# Reading the interface between a minibinder and CcdB

The surface that this binder covers on the toxin CcdB from Devosia is built from loops, short stretches of strand and a helical region. Much of it is hydrophobic, with polar side chains and exposed backbone alongside. The binder, 76 residues long, faces it with four strands and part of a helix. All structures and binding effects described here are computed, and only experiments could confirm them.

Target sequence: MAQFDVYHVDGTLLLDIQTDLLGLFPSRLVAPLRKQDIELSPHHRLNPRLTVLGEPHVLVIQHLSAVRTSILGRPVDNLDRYYDEIKSAYDMIFNGF

Starting binder: SSLLDGVKAAAEIDRDGDNAIYAFIYNFDGDDYTILFSVDGDDEIEKIVIVSDKEVPPEVAELAREIAAELYRALQ

Co-folded model of the target and the binder:
Amino acid sequence: MAQFDVYHVDGTLLLDIQTDLLGLFPSRLVAPLRKQDIELSPHHRLNPRLTVLGEPHVLVIQHLSAVRTSILGRPVDNLDRYYDEIKSAYDMIFNGF
Amino acid sequence: SSLLDGVKAAAEIDRDGDNAIYAFIYNFDGDDYTILFSVDGDDEIEKIVIVSDKEVPPEVAELAREIAAELYRALQ
Repeated sequence: MAQFDVYHVDGTLLLDIQTDLLGLFPSRLVAPLRKQDIELSPHHRLNPRLTVLGEPHVLVIQHLSAVRTSILGRPVDNLDRYYDEIKSAYDMIFNGF
Repeated sequence: SSLLDGVKAAAEIDRDGDNAIYAFIYNFDGDDYTILFSVDGDDEIEKIVIVSDKEVPPEVAELAREIAAELYRALQ
């Protein structure tokens, strides 16, 4: 598993934001990717629009959660191509506007 | 038993040379709090941000730096 791998868990896409090889905890830090619908989020830098499995999604970086590694399965995508957008999103949480 | 007992997950999430950002999820009294911290080139914690929709308990705020320091040592 690698940083920015995407997992499908119970109908939700989850983005793994961890760097490689942290074995101290049975859970990983993930953020949800929600399918973009007709209602748009006003915070485009905090919640960037990313194409996942060929469809538009919104990253909700501020909803970080812990998910047990055992339920993640195999990744379905990887978003390394969006490194700058994802970094900008969590920088916005950490450093503010 | 340890400062880490309430920690559900932790990782390095970004690195730029000797500077890094780490994040962890800390459970306190049934609620999860997301805590981000930066580390500089001297392995010193520089900044801590607690992300919550609710008022942060004094216990979480008081312990955040100590938990972050313990996590940093454990993640090395």

At the start, the binder's first strand runs past target Phe25, Leu29, Gln18 and Thr19 to reach Tyr83, Lys87 and Tyr90. The other strands cover a region that includes target Leu64, Ile93 and Phe94, while the helix meets the target loop around Leu24. Each mutant changes one binder residue and is compared with the reference, meaning the best design so far.

## The first and third strands

A11E replaces binder Ala11, which rests against target Gln18, with glutamate. With A11E in place, the binder is predicted to underperform the reference by a wide margin. The mutant cannot be placed on the target with confidence, so its contacts are unknown. Plausibly, a long, charged side chain does not fit where a methyl group sat.

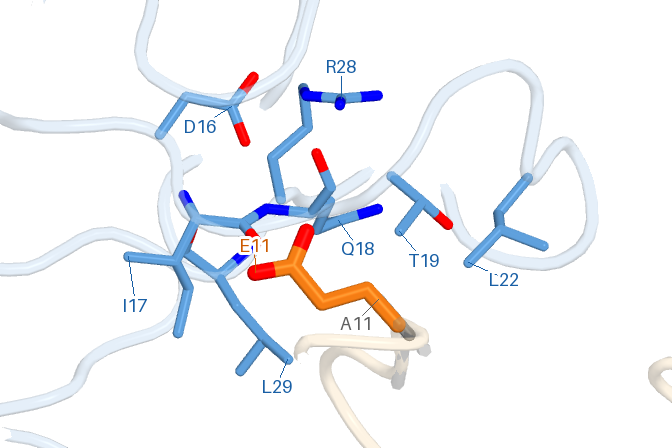
A11E laid onto the reference pose near target Gln18, Thr19 and Leu29, with the old side chain in gray, the new one in orange and target residues in blue. In every panel, a dashed line is a polar contact in that particular model; a bond that most other predictions lack is treated as absent in the text.

L36F puts an aromatic ring on the third strand, where binder Leu36 touches target Ile93 and Phe94. It seems that L36F, when placed in the reference, is highly favorable to predicted binding. Phe36 keeps both contacts and adds target Gln62 and Leu64. Elsewhere, binder Ile21 meets target Tyr90, and binder Glu12 gains a hydrogen bond to target Thr19. The ring probably fills a largely hydrophobic space that leucine only partly occupies. L36F is carried forward.

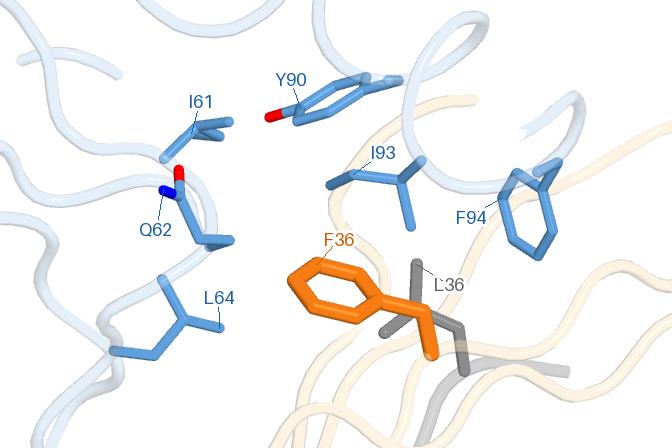
L36F among target Gln62, Leu64, Ile93 and Phe94.

F37L changes the adjacent binder residue, Phe37, which only grazes target Phe94. Basically, F37L pushes predicted binding downward. Leu37 makes equally little contact, and binder Lys47 even gains a hydrogen bond to the backbone of target Phe94, so the contacts do not explain the loss. Because neighboring side chains on a strand point in opposite directions, Phe37 may support the binder's own core.

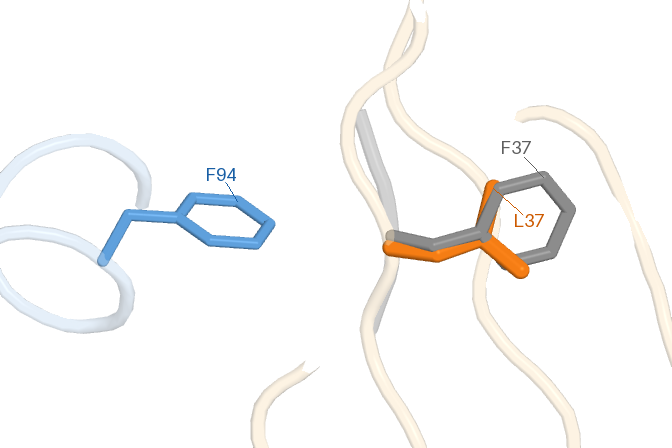
F37L beside target Phe94.

## Facing target Phe25 and Leu29

A9G removes the methyl group of binder Ala9, which nestles against target Ser27, Leu29 and Ala66. With A9G in place, the binder is expected to fall far short of the reference. Glycine hardly reaches these residues, and farther along the strand, hydrogen bonds to target Tyr83 and Tyr90 disappear. The likely costs are lost packing and a more flexible strand, since glycine is a poor fit for most sheet positions.

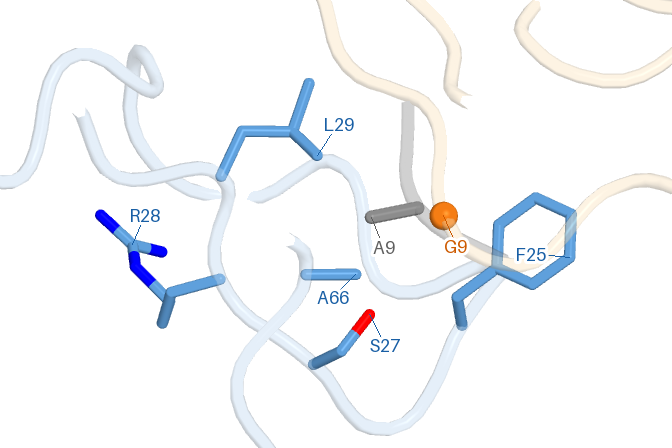
A9G with target Phe25, Ser27, Leu29 and Ala66.

A23L enlarges binder Ala23, a second-strand residue in marginal contact with target Leu29 and Leu64. In the reference, this mutation seems strongly unfavorable to computed binding. Leu23 does engage both leucines, but binder Glu12 loses hydrogen bonds to target Thr19, including their backbone pairing, and binder Ala9 loses target Ala66. The added bulk may wedge the first strand out of position.

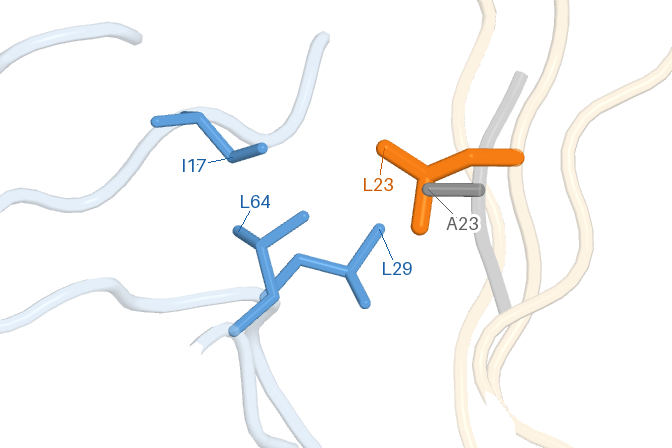
A23L facing target Ile17, Leu29 and Leu64.

A10V introduces a branched side chain at binder Ala10, which lies against target Phe25. In essence, A10V drives modelled binding sharply downward. Val10 loses that contact and merely brushes target Leu29, while binder Ala9 parts from target Ala66. Valine generally suits strands, so the problem is more likely a lack of room.

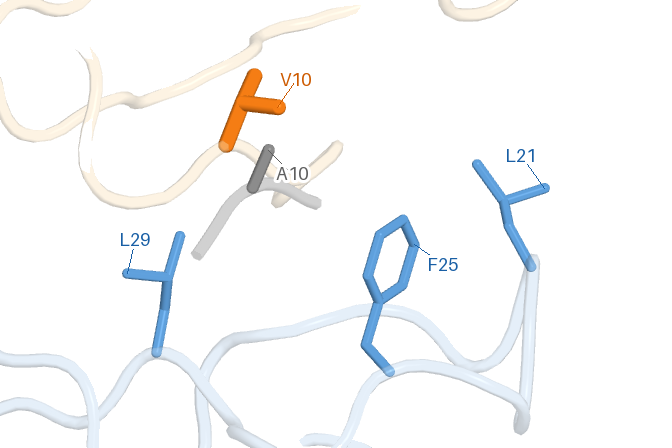
A10V near target Leu21, Phe25 and Leu29.

A10L replaces the same alanine beside target Phe25 with a longer side chain that branches farther from the backbone. With A10L in place, the binder is predicted to trail the reference badly. Leu10 keeps the contact, but binder Glu12 loses a hydrogen bond to target Thr19, and binder Ile13 loses its hold on target Gln3 and Ile17. Together, the two mutants suggest that position 10 must stay small for the strand to seat well.

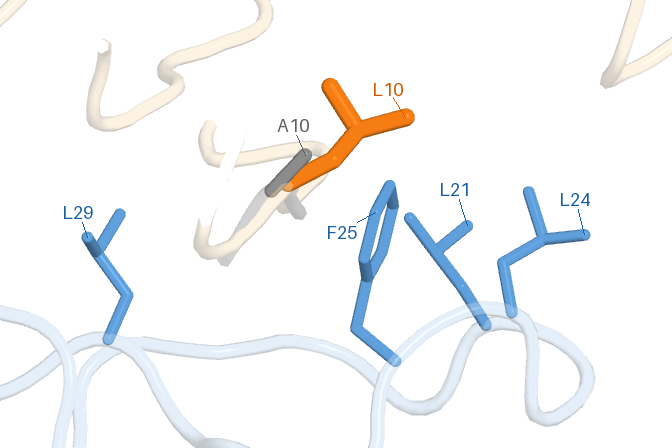
A10L near target Leu21, Leu24, Phe25 and Leu29.

## Around the target's helical region

V51F alters the fourth strand, where binder Val51 touches target Gln62. It seems that V51F, added to the reference, is favorable to predicted binding. Phe51 retains that contact and reaches target Ile93. Binder Lys47 gains a hydrogen bond to the backbone of target Phe94, although the first strand gives up a contact with target Ala66 and a hydrogen bond to target Tyr90. The ring probably extends the packing around binder Phe36, which shares both of its partners. The reference now carries L36F and V51F.

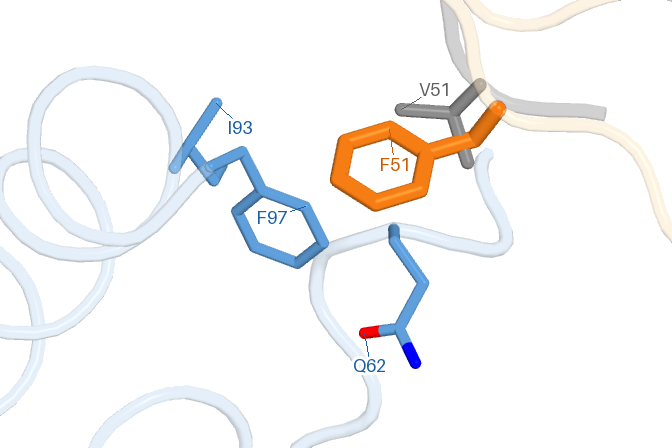
V51F with target Gln62, Ile93 and Phe97.

D14N removes the charge from binder Asp14, which forms a salt bridge with target Lys87, hydrogen bonds to target Tyr83 and leans on target Tyr90. Basically, D14N sends computed binding steeply downward. Asn14 keeps only the Tyr90 contact. Since the two side chains are nearly the same size, the loss points to the carboxylate, which can both attract the lysine and accept a hydrogen bond from a tyrosine hydroxyl.

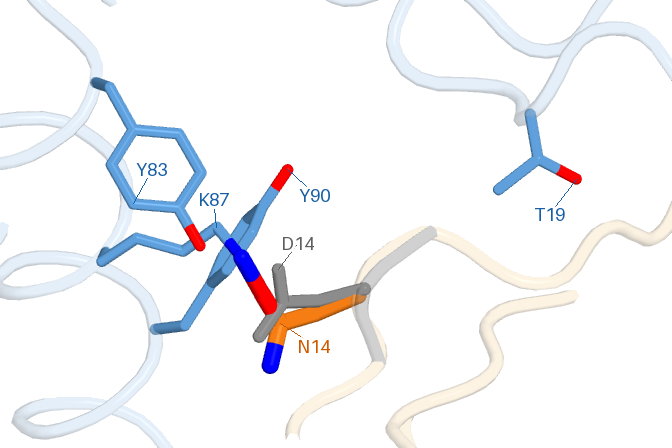
D14N with target Tyr83, Lys87 and Tyr90.

## Target Leu64 and the Thr19 loop

A23L now enters the reference that contains Phe51, again replacing an alanine that scarcely reaches target Leu29 and Leu64. With A23L in place, the binder is predicted to bind far more weakly than the reference. Leu23 contacts both leucines, but the backbone pairing of binder Glu12 with target Thr19 breaks again, and binder Ile13 loses target Gln3 and Ile17. The same pairing fails in two backgrounds, which supports the idea that bulk here displaces the first strand.

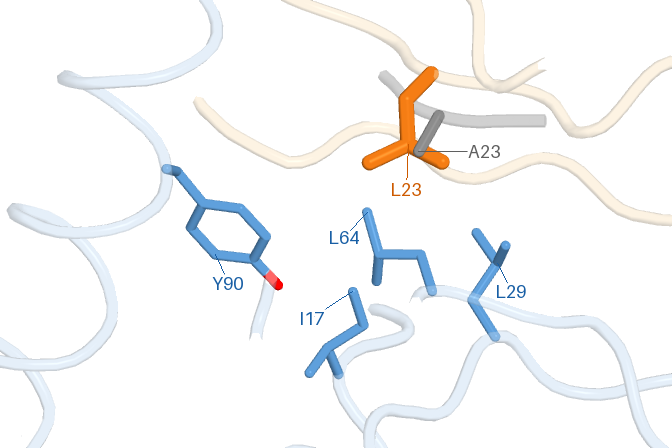
A23L in the Phe51 background, with target Ile17, Leu29, Leu64 and Tyr90.

T34M lengthens binder Thr34, a third-strand residue resting on target Leu64. Placed in the reference, T34M appears very unfavorable to modelled binding. Met34 keeps that contact and adds target His63, and binder Ala9 regains target Ala66, so the contacts offer no explanation. One possibility is that the β-branched threonine steadies the strand better than flexible methionine does.

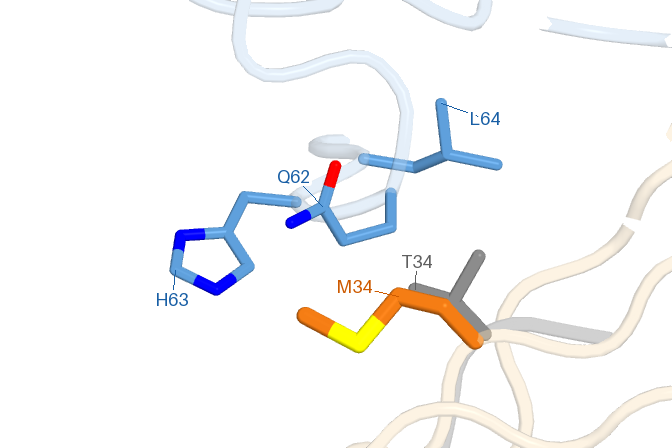
T34M beside target Gln62, His63 and Leu64.

E12D shortens binder Glu12, whose backbone pairs with target Thr19, by one methylene group. Put simply, E12D pushes predicted binding far downward. The backbone of Asp12 bonds to target Gln3 instead. Binder Lys8 and Ala10 form new backbone hydrogen bonds with target Ser27 and Gln18, respectively, while binder Asp14 loses its links to target Tyr83 and Lys87. The strand seems to settle into a different, poorer arrangement, perhaps because aspartate is less suited to strands. Keeping the charge does not guarantee keeping the geometry.

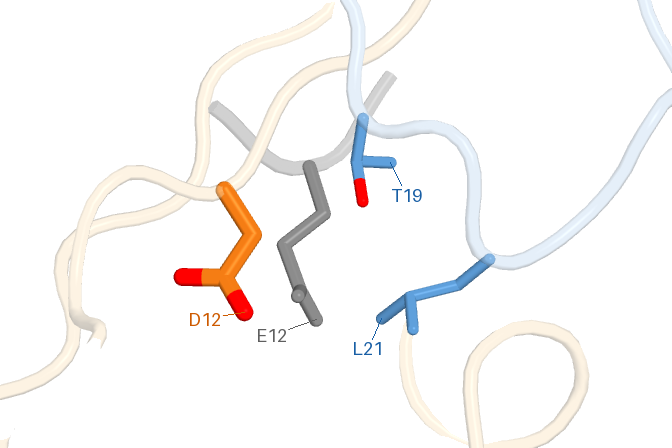
E12D near target Thr19 and Leu21.

## The Phe94 patch and the Leu24 loop of the target

K47Y replaces binder Lys47, which lies along target Phe94 and hydrogen bonds to its backbone and to target Asn95. With K47Y in place, the binder appears to roughly match the reference in predicted binding. Tyr47 still touches Phe94 but makes neither hydrogen bond. Either those bonds contribute little or the ring compensates for them. The reference keeps Lys47.

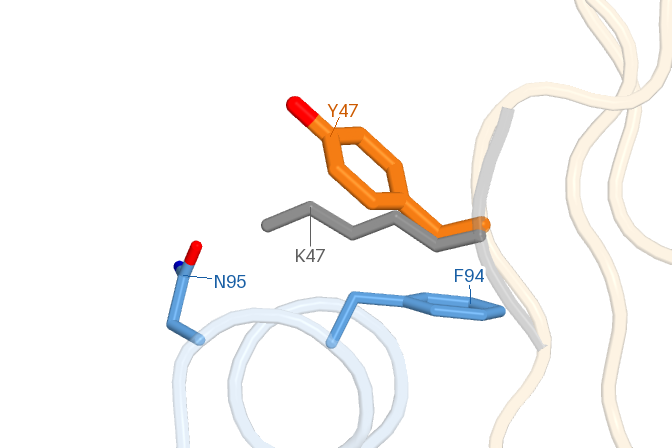
K47Y beside target Phe94 and Asn95.

F36W enlarges binder Phe36, which contacts target Gln62, Leu64, Ile93 and Phe94. It seems that F36W, when placed in the reference, is unfavorable to computed binding. Trp36 loses Gln62, keeps the other three and adds target Ile17, Ile61 and Tyr90. The series of leucine, phenylalanine and tryptophan suggests an optimum in size and shape: the indole reaches farther but may crowd the site.

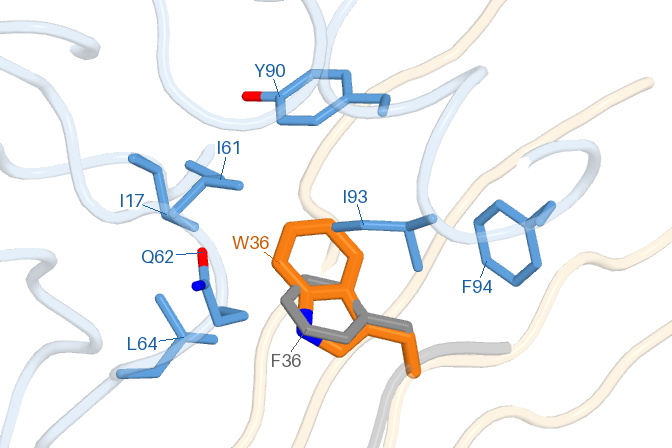
F36W among target Ile17, Ile61, Gln62, Leu64, Tyr90, Ile93 and Phe94.

L75Y changes the binder's helix, where Leu75 touches target Leu24. Basically, L75Y leaves predicted binding about where it was. Tyr75 has the same partner, and binder Ala9 regains target Ala66. This peripheral contact probably needs only some nonpolar surface, which either side chain supplies. The mutation is not carried forward.

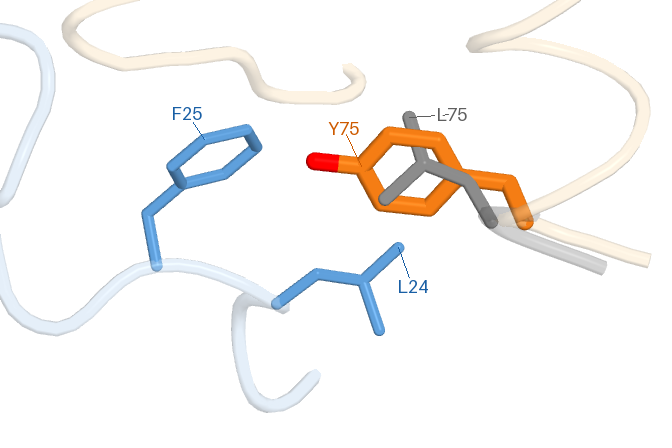
L75Y near target Leu24 and Phe25.

F37M puts a flexible chain in place of binder Phe37, which has only glancing contact with target Phe94. With F37M in place, the binder is expected to underperform the reference. Met37 also just skims Phe94, and binder Asp14 loses its hydrogen bond to target Tyr83. As with leucine at this position, the effect is probably indirect, with the aromatic ring helping to hold the binder in shape.

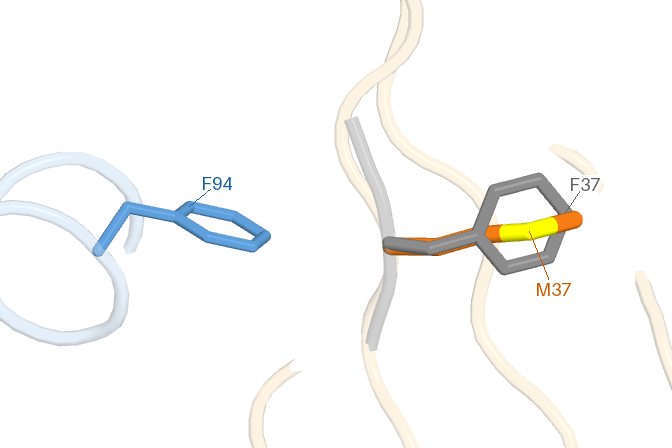
F37M beside target Phe94.

## The interface as a whole

The best design carries L36F and V51F. It has a confidently modelled interface and is predicted to bind far better than the starting design.

Final binder: SSLLDGVKAAAEIDRDGDNAIYAFIYNFDGDDYTIFFSVDGDDEIEKIVIFSDKEVPPEVAELAREIAAELYRALQ

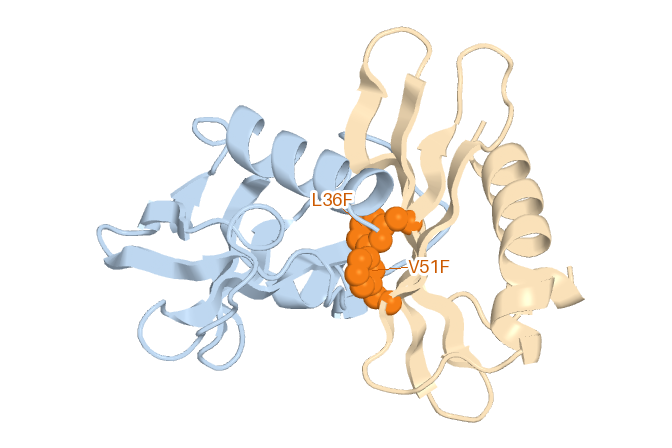
The final complex, with the target in pale blue, the binder in pale orange and the side chains introduced by L36F and V51F as orange spheres.

The predictions favor a binder that covers target Gln62, Leu64, Ile93 and Phe94 with well-fitted aromatic rings. Phenylalanine is the best of the residues tried at binder positions 36 and 51. It is also preferred at position 37, probably to support the fold.

They also favor a closely seated first strand. This means alanine at binder positions 9, 10 and 11 and at nearby position 23, glutamate at 12 with its backbone paired to target Thr19, and a negatively charged aspartate at 14 facing target Tyr83 and Lys87. Binder positions 47 and 75 are more tolerant, accepting tyrosine with little predicted change.

The binder changes to avoid are glycine at 9, extra bulk at 10 or 23, glutamate at 11, a shorter acid at 12, loss of the charge at 14, methionine for threonine at 34, and tryptophan at 36. Additional contacts appear to help only where the target has room for them and the first strand keeps its pairing.